# Nanobody variants against a Flavobacteriaceae 4-carboxymuconolactone decarboxylase

Target sequence: MVGEDTFDRGMYVRRTVLGDAHVDRANGNKNEFNTDFQEFISHYAWGEIWTRPGLPKHSRSLITLAMLIPLNKKAEFKMHVKAAFNNGVTKDEIKEVILQSGIYCGLPAANDAMHSAEEVFTDLGIEY

Starting nanobody, the binder (both chains are numbered sequentially): EVQLVESGGGLVQAGGSLRLSCVASGITIEDNTLAWYRQPPGNERDWVATIIGQNTFYADSVKGRFTVSRDNAKNTLYLQMNSLEPEDTATYYCWDIDNKIWGQGTLVTVSS

The two are predicted to dock like this:
Amino acid sequence: MVGEDTFDRGMYVRRTVLGDAHVDRANGNKNEFNTDFQEFISHYAWGEIWTRPGLPKHSRSLITLAMLIPLNKKAEFKMHVKAAFNNGVTKDEIKEVILQSGIYCGLPAANDAMHSAEEVFTDLGIEY
Amino acid sequence: EVQLVESGGGLVQAGGSLRLSCVASGITIEDNTLAWYRQPPGNERDWVATIIGQNTFYADSVKGRFTVSRDNAKNTLYLQMNSLEPEDTATYYCWDIDNKIWGQGTLVTVSS
Repeated sequence: MVGEDTFDRGMYVRRTVLGDAHVDRANGNKNEFNTDFQEFISHYAWGEIWTRPGLPKHSRSLITLAMLIPLNKKAEFKMHVKAAFNNGVTKDEIKEVILQSGIYCGLPAANDAMHSAEEVFTDLGIEY
Repeated sequence: EVQLVESGGGLVQAGGSLRLSCVASGITIEDNTLAWYRQPPGNERDWVATIIGQNTFYADSVKGRFTVSRDNAKNTLYLQMNSLEPEDTATYYCWDIDNKIWGQGTLVTVSS
């Protein structure tokens, strides 16, 4: 199903979306236990899904943020807030995703997402 | 090895304009989070602007006057500074947020 060409495309997309520094840290943290999982991520998430032409990367980032809010995965959500800027998502669009999630996912989750987004802006030096 | 080299600083009269450049090596500027900071004489470094992907962000003190941009083919970050005032006098630094690398800085002096 997945070939080496898909892995290479996945790694390219992963760097474009998450940034070189993030990918270099993930590669530096690879070990015998986690290597197969990291390759699975690069093949299937980045190589197969993120490369599909049916939605642009901008839309995929908005969808990813929305799905992560109710999962209560703060580290993953924060990583994707930063990554969304690489895909042309704006600060205002991130706000809109969080507002919408308050209606459909509940205000406690949306409130946590708001605070998590603010942490990312602080880490990037961005006024908000 | 990541290196950032700033240039384009100098003396300019109030109301004037100047464009700063930051040439990067060891990274692909398009794929990284880059920022401009400035250090006024005798003060700490202050955030000026950040570019990440297609988004730009500015400190309130420079909004409408400064524009951050990049040229991916030249691997160069720019800061276009218009309507300069004496309070803009500072050493301007390029900062790679992801790798935590500073450039050497370029001095901008705005005279009255």

All structures and binding changes are computational predictions, and none is confirmed by measurement.

## T28R and D98T

The first trial changes binder T28 in CDR1 and D98 in CDR3. The starting design cannot be placed reliably on the target, so neither has known contacts. If tested, the variant is expected to fall behind the start. Its placement is also uncertain, leaving the loss unexplained.

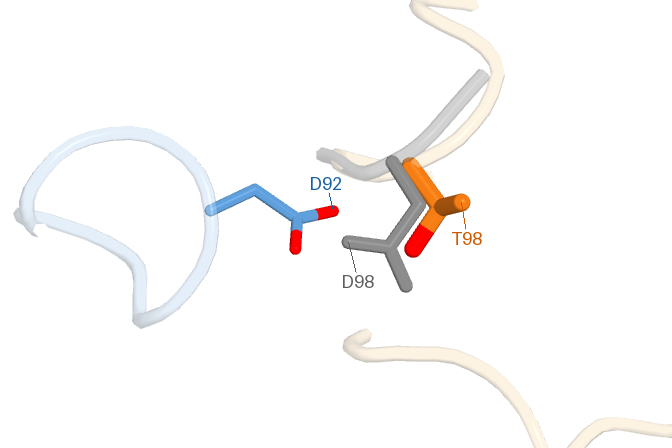
D98T near target D92, with the old binder laid onto the new pose; in close-ups the old side chain is gray, the new one orange and target residues blue. Throughout, dashed lines are the polar contacts of just the one model drawn; the text follows the consensus of the predictions, so the two can differ.

## N99D

N99D adds a negative charge to CDR3, at another position without assignable contacts. The variant is predicted to bind about as strongly as the start. Its pose remains unresolved, and the change is not kept.

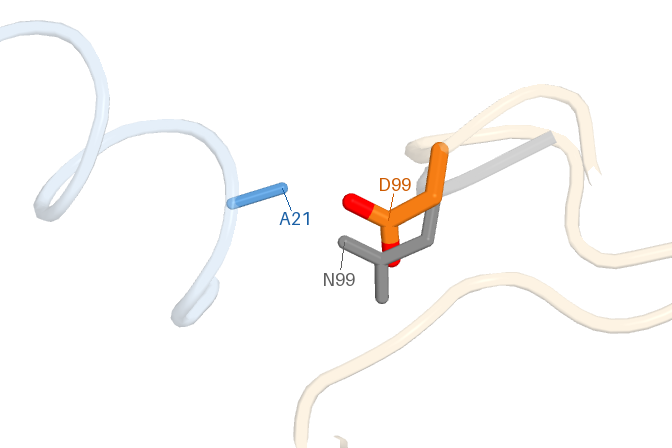
N99D near target A21.

## T33W and I52Y

This trial puts large aromatics in CDR1 and CDR2, replacing residues whose partners are unknown. Predicted affinity goes down. With no dependable pose, neither change can be singled out as the cause.

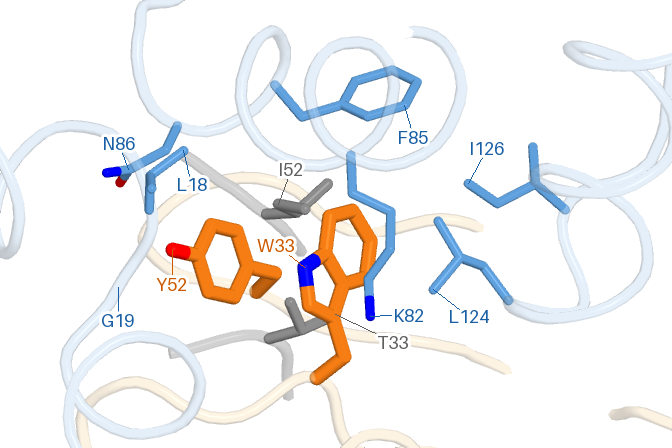
I52Y and T33W with target L18, G19, K82, F85, N86, L124 and I126.

## D31R and N99D

D31R reverses a CDR1 charge in the still unplaced starting design, and N99D accompanies it. The model indicates a stronger interface, and this variant becomes the working design.

A pose now emerges. Binder R31 lies against target R15 and D20 and forms a salt bridge with D20, while binder D99 only grazes target A21. Since N99D alone makes little difference, the gain probably comes from arginine complementing a carboxylate that aspartate would repel.

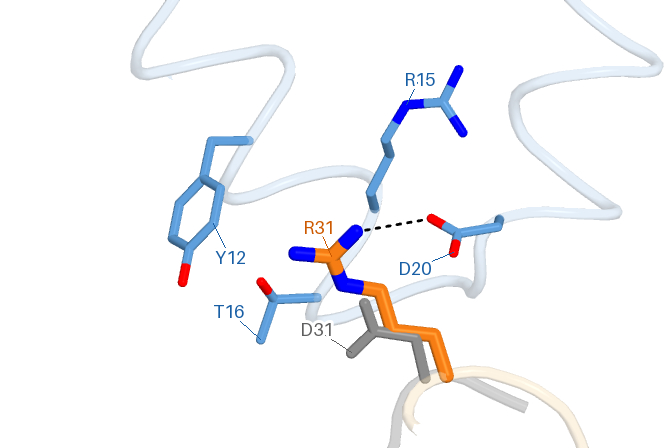
D31R with target Y12, R15, T16 and D20.

## T50K

Binder T50 in CDR2 hydrogen-bonds to the backbone of target L124. The lysine variant is expected to come out far behind the working design. It has no reliable pose, plausibly because a long, charged side chain cannot replace a short hydroxyl held close to the target backbone.

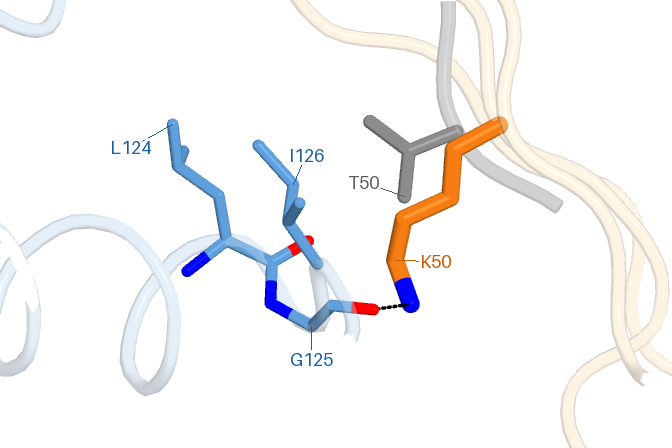
T50K with target L124, G125 and I126.

## N32Y

Binder N32 in CDR1 makes only marginal contact with target D20 and A21. The tyrosine variant is predicted to bind more strongly, and it is carried forward.

Y32 rests against both residues, and binder R31 gains a backbone-to-backbone hydrogen bond with D20, although framework W47 loses its bond to the backbone of target G125. The ring probably covers helix surface that asparagine scarcely reaches and helps seat CDR1.

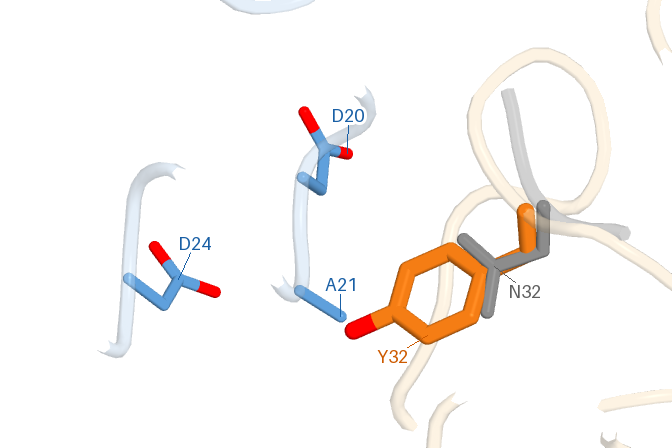
N32Y with target D20, A21 and D24.

## I97N

Binder I97 in CDR3 packs against target L124, and this trial makes it polar. Predicted affinity stays about the same, and isoleucine is retained. N97 just brushes target K82, D123 and L124, which suggests that close hydrophobic packing here is dispensable.

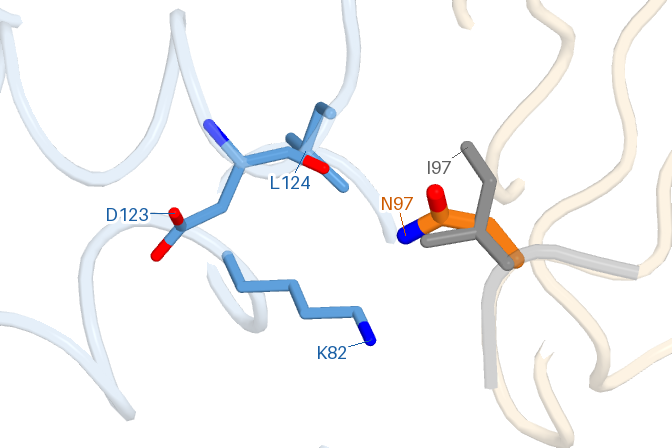
I97N with target K82, D123 and L124.

## R31T

Binder R31 now contacts target R15, T16 and D20, holding D20 through both the salt bridge and the backbone bond. With threonine, the modelled interface is much weaker. T31 still touches D20 and hydrogen-bonds to it, but the other interactions disappear. A short, neutral side chain apparently cannot substitute for arginine's charge and reach.

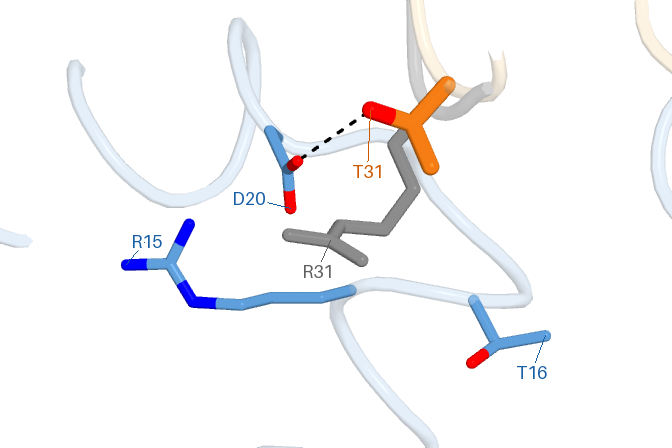
R31T with target R15, T16 and D20.

## D98V

Binder D98 sits against target A21 and forms a salt bridge with target K82. If tested, the valine variant is predicted to trail the working design by a wide margin. No trustworthy pose remains. Valine cannot pair with lysine, so the loss probably reflects the removal of a second electrostatic anchor.

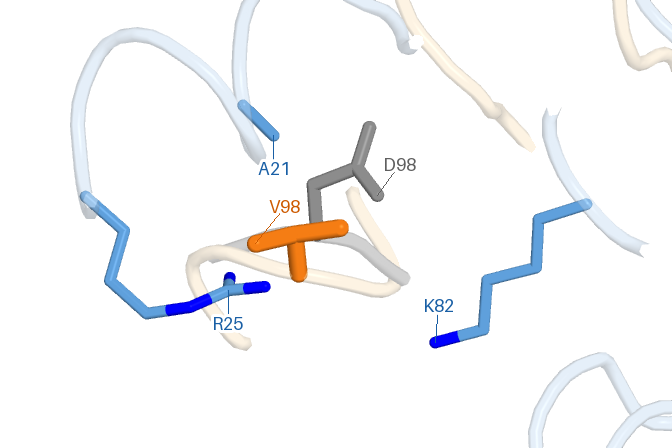
D98V with target A21, R25 and K82.

## I97L

This trial replaces binder I97, which contacts target L124, with its isomer. The variant is expected to bind less strongly.

L97 still packs against L124, but binder T50 loses its hydrogen bond to that residue's backbone. Because asparagine is tolerated at position 97, the cost may come from leucine's shape disturbing the neighboring bond rather than from any need for hydrophobicity.

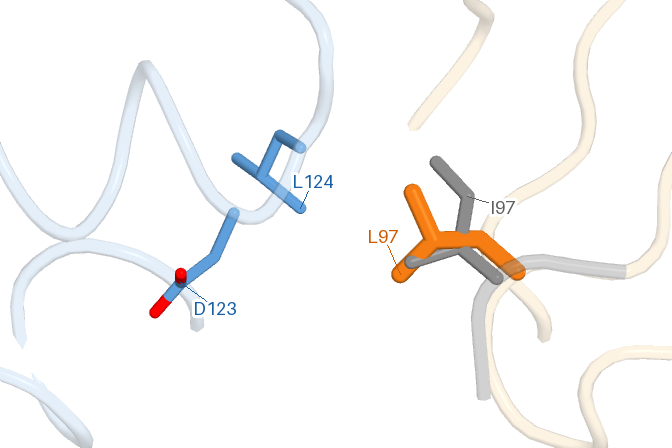
I97L with target D123 and L124.

## N55L

Binder N55 in CDR2 lies against target F85 and hydrogen-bonds to the backbone of F85 and V89. With leucine, predicted affinity falls.

L55 contacts target F85 and G88, and binder I52 gains contact with target N86, but both hydrogen bonds are gone. The added packing seems not to compensate for leaving those backbone groups without a polar partner.

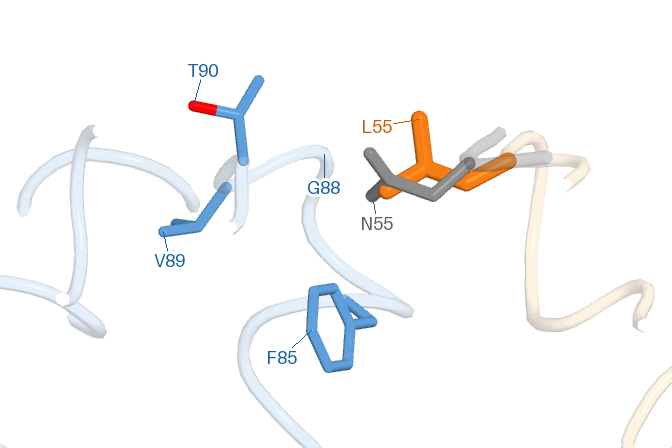
N55L with target F85, G88, V89 and T90.

## R31S

Serine replaces binder R31, which spans target R15, T16 and D20 and pairs with the D20 carboxylate. The model indicates a greatly weakened interface.

S31 keeps the backbone bond and contact with D20 and makes another hydrogen bond to it, while binder W47 regains its bond to target G125. As with threonine, hydrogen bonding appears insufficient without the salt bridge and the broader packing.

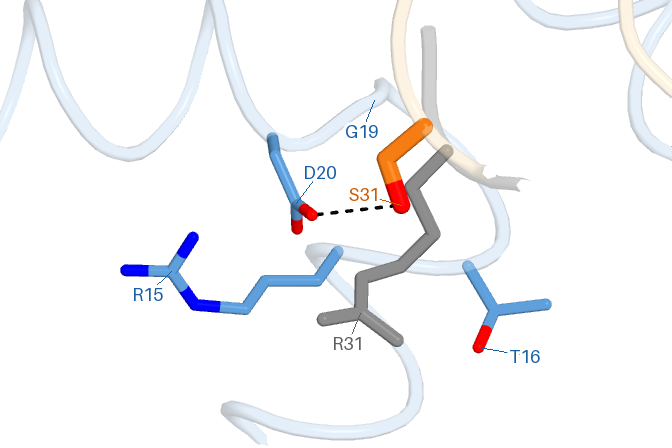
R31S with target R15, T16, G19 and D20.

## F57R and Y58R

In CDR2, binder F57 packs against target F85 and I126, while Y58 only skims target E127. The double arginine variant is expected to finish far behind the working design, and it cannot be placed with confidence. Putting a charge against the hydrophobic F85 and I126 is a plausible cause, but the two changes are not separated.

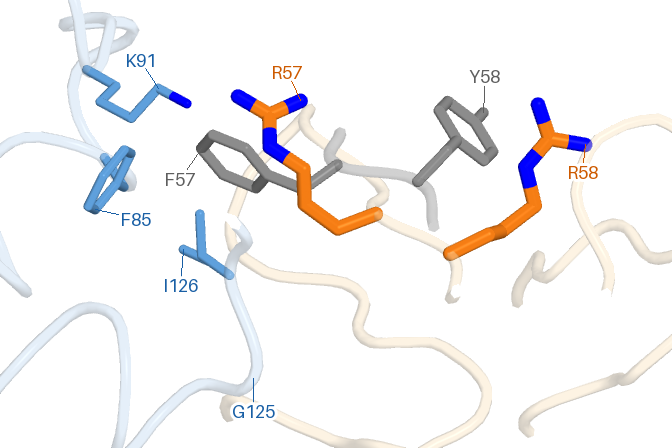
F57R and Y58R with target F85, K91, G125 and I126.

## R31D and Y32D

Binder R31 holds target R15, T16 and D20, and Y32 covers D20 and A21. With aspartate at both positions, the variant is predicted to bind far less strongly. The pose becomes uncertain. Carboxylates facing D20 probably repel it, although this trial cannot apportion the loss.

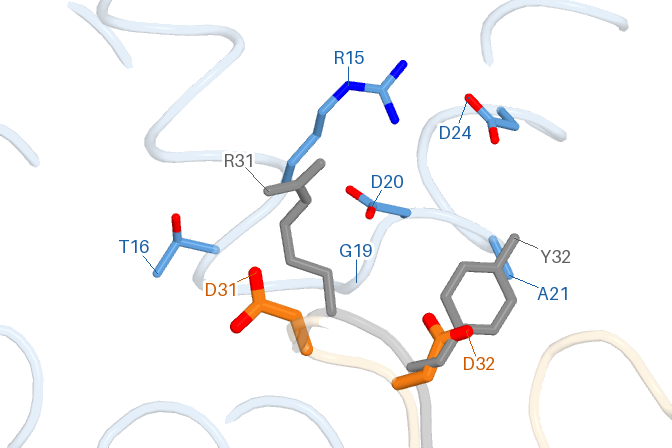
R31D and Y32D with target R15, T16, G19, D20, A21 and D24.

## R31D

Here Y32 stays, and only binder R31, the salt-bridge partner of target D20, returns to aspartate. Predicted affinity drops sharply, again without a dependable pose. This change therefore suffices for a large loss. Together with the threonine and serine variants, it suggests that position 31 needs a long, positive side chain.

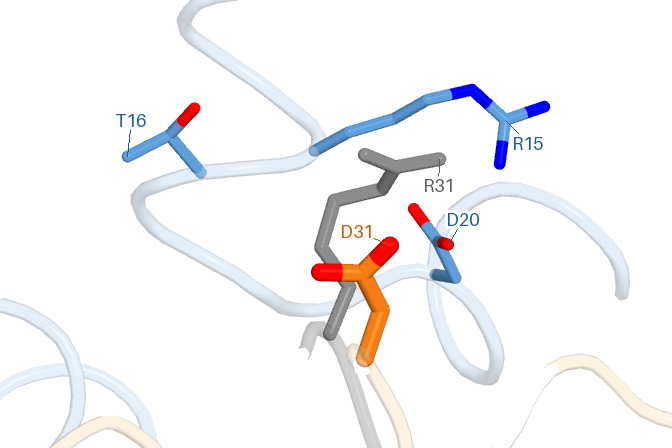
R31D with target R15, T16 and D20.

## I52L

Binder I52 in CDR2 packs against target F85, and leucine shifts its branch point outward. The modelled interface strengthens, and the change joins the working design.

L52 reaches target K82 and L124 as well as F85. Binder Y32 gains a hydrogen bond to target D24, and binder T33 now contacts and hydrogen-bonds to K82. Two hydrogen bonds are lost, from the binder G53 backbone to target N86 and from N55 to the target V89 backbone. Leucine probably fits this largely nonpolar patch better and lets CDR1 settle closer.

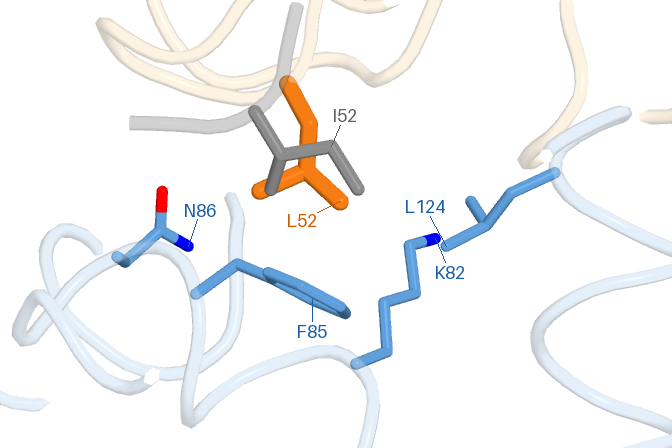
I52L with target K82, F85, N86 and L124.

## The final design

The best design carries D31R, N32Y, I52L and N99D. It is predicted to bind far better than the start, with moderate confidence in the modelled interface.

Final sequence: EVQLVESGGGLVQAGGSLRLSCVASGITIERYTLAWYRQPPGNERDWVATILGQNTFYADSVKGRFTVSRDNAKNTLYLQMNSLEPEDTATYYCWDIDDKIWGQGTLVTVSS

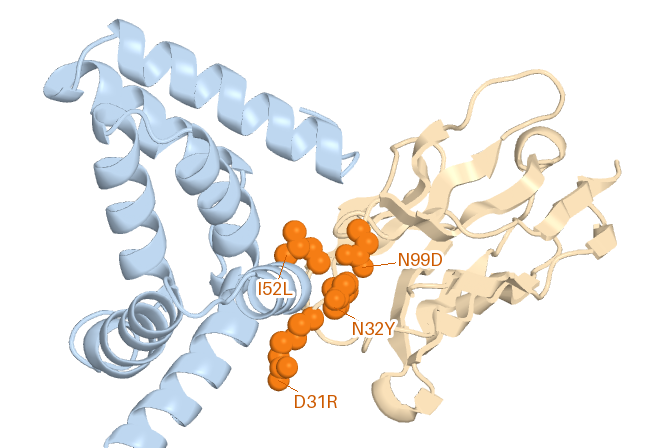
The final complex, with the target pale blue, the binder pale orange and side chains that differ from the start as orange spheres.

## What the target favors

The predictions favor two complementary charges on the binder: arginine at position 31 for target D20, and aspartate at 98 for target K82. Beside them, tyrosine at 32 covers target D20 and A21 and hydrogen-bonds to D24.

The patch formed by target F85, L124 and I126 appears to suit nonpolar side chains, with leucine preferred to isoleucine at binder position 52 and phenylalanine retained at 57. At its edges, small polar residues satisfy the target backbone: binder T50 at L124 and N55 at F85. Position 97 accepts isoleucine or asparagine, and 99 seems to contribute little.

The predictions disfavor short neutral or acidic residues at 31, lysine at 50, leucine at 55 or 97, valine at 98, and paired arginines at 57 and 58. Here, an added contact is seldom predicted to repay the loss of a salt bridge.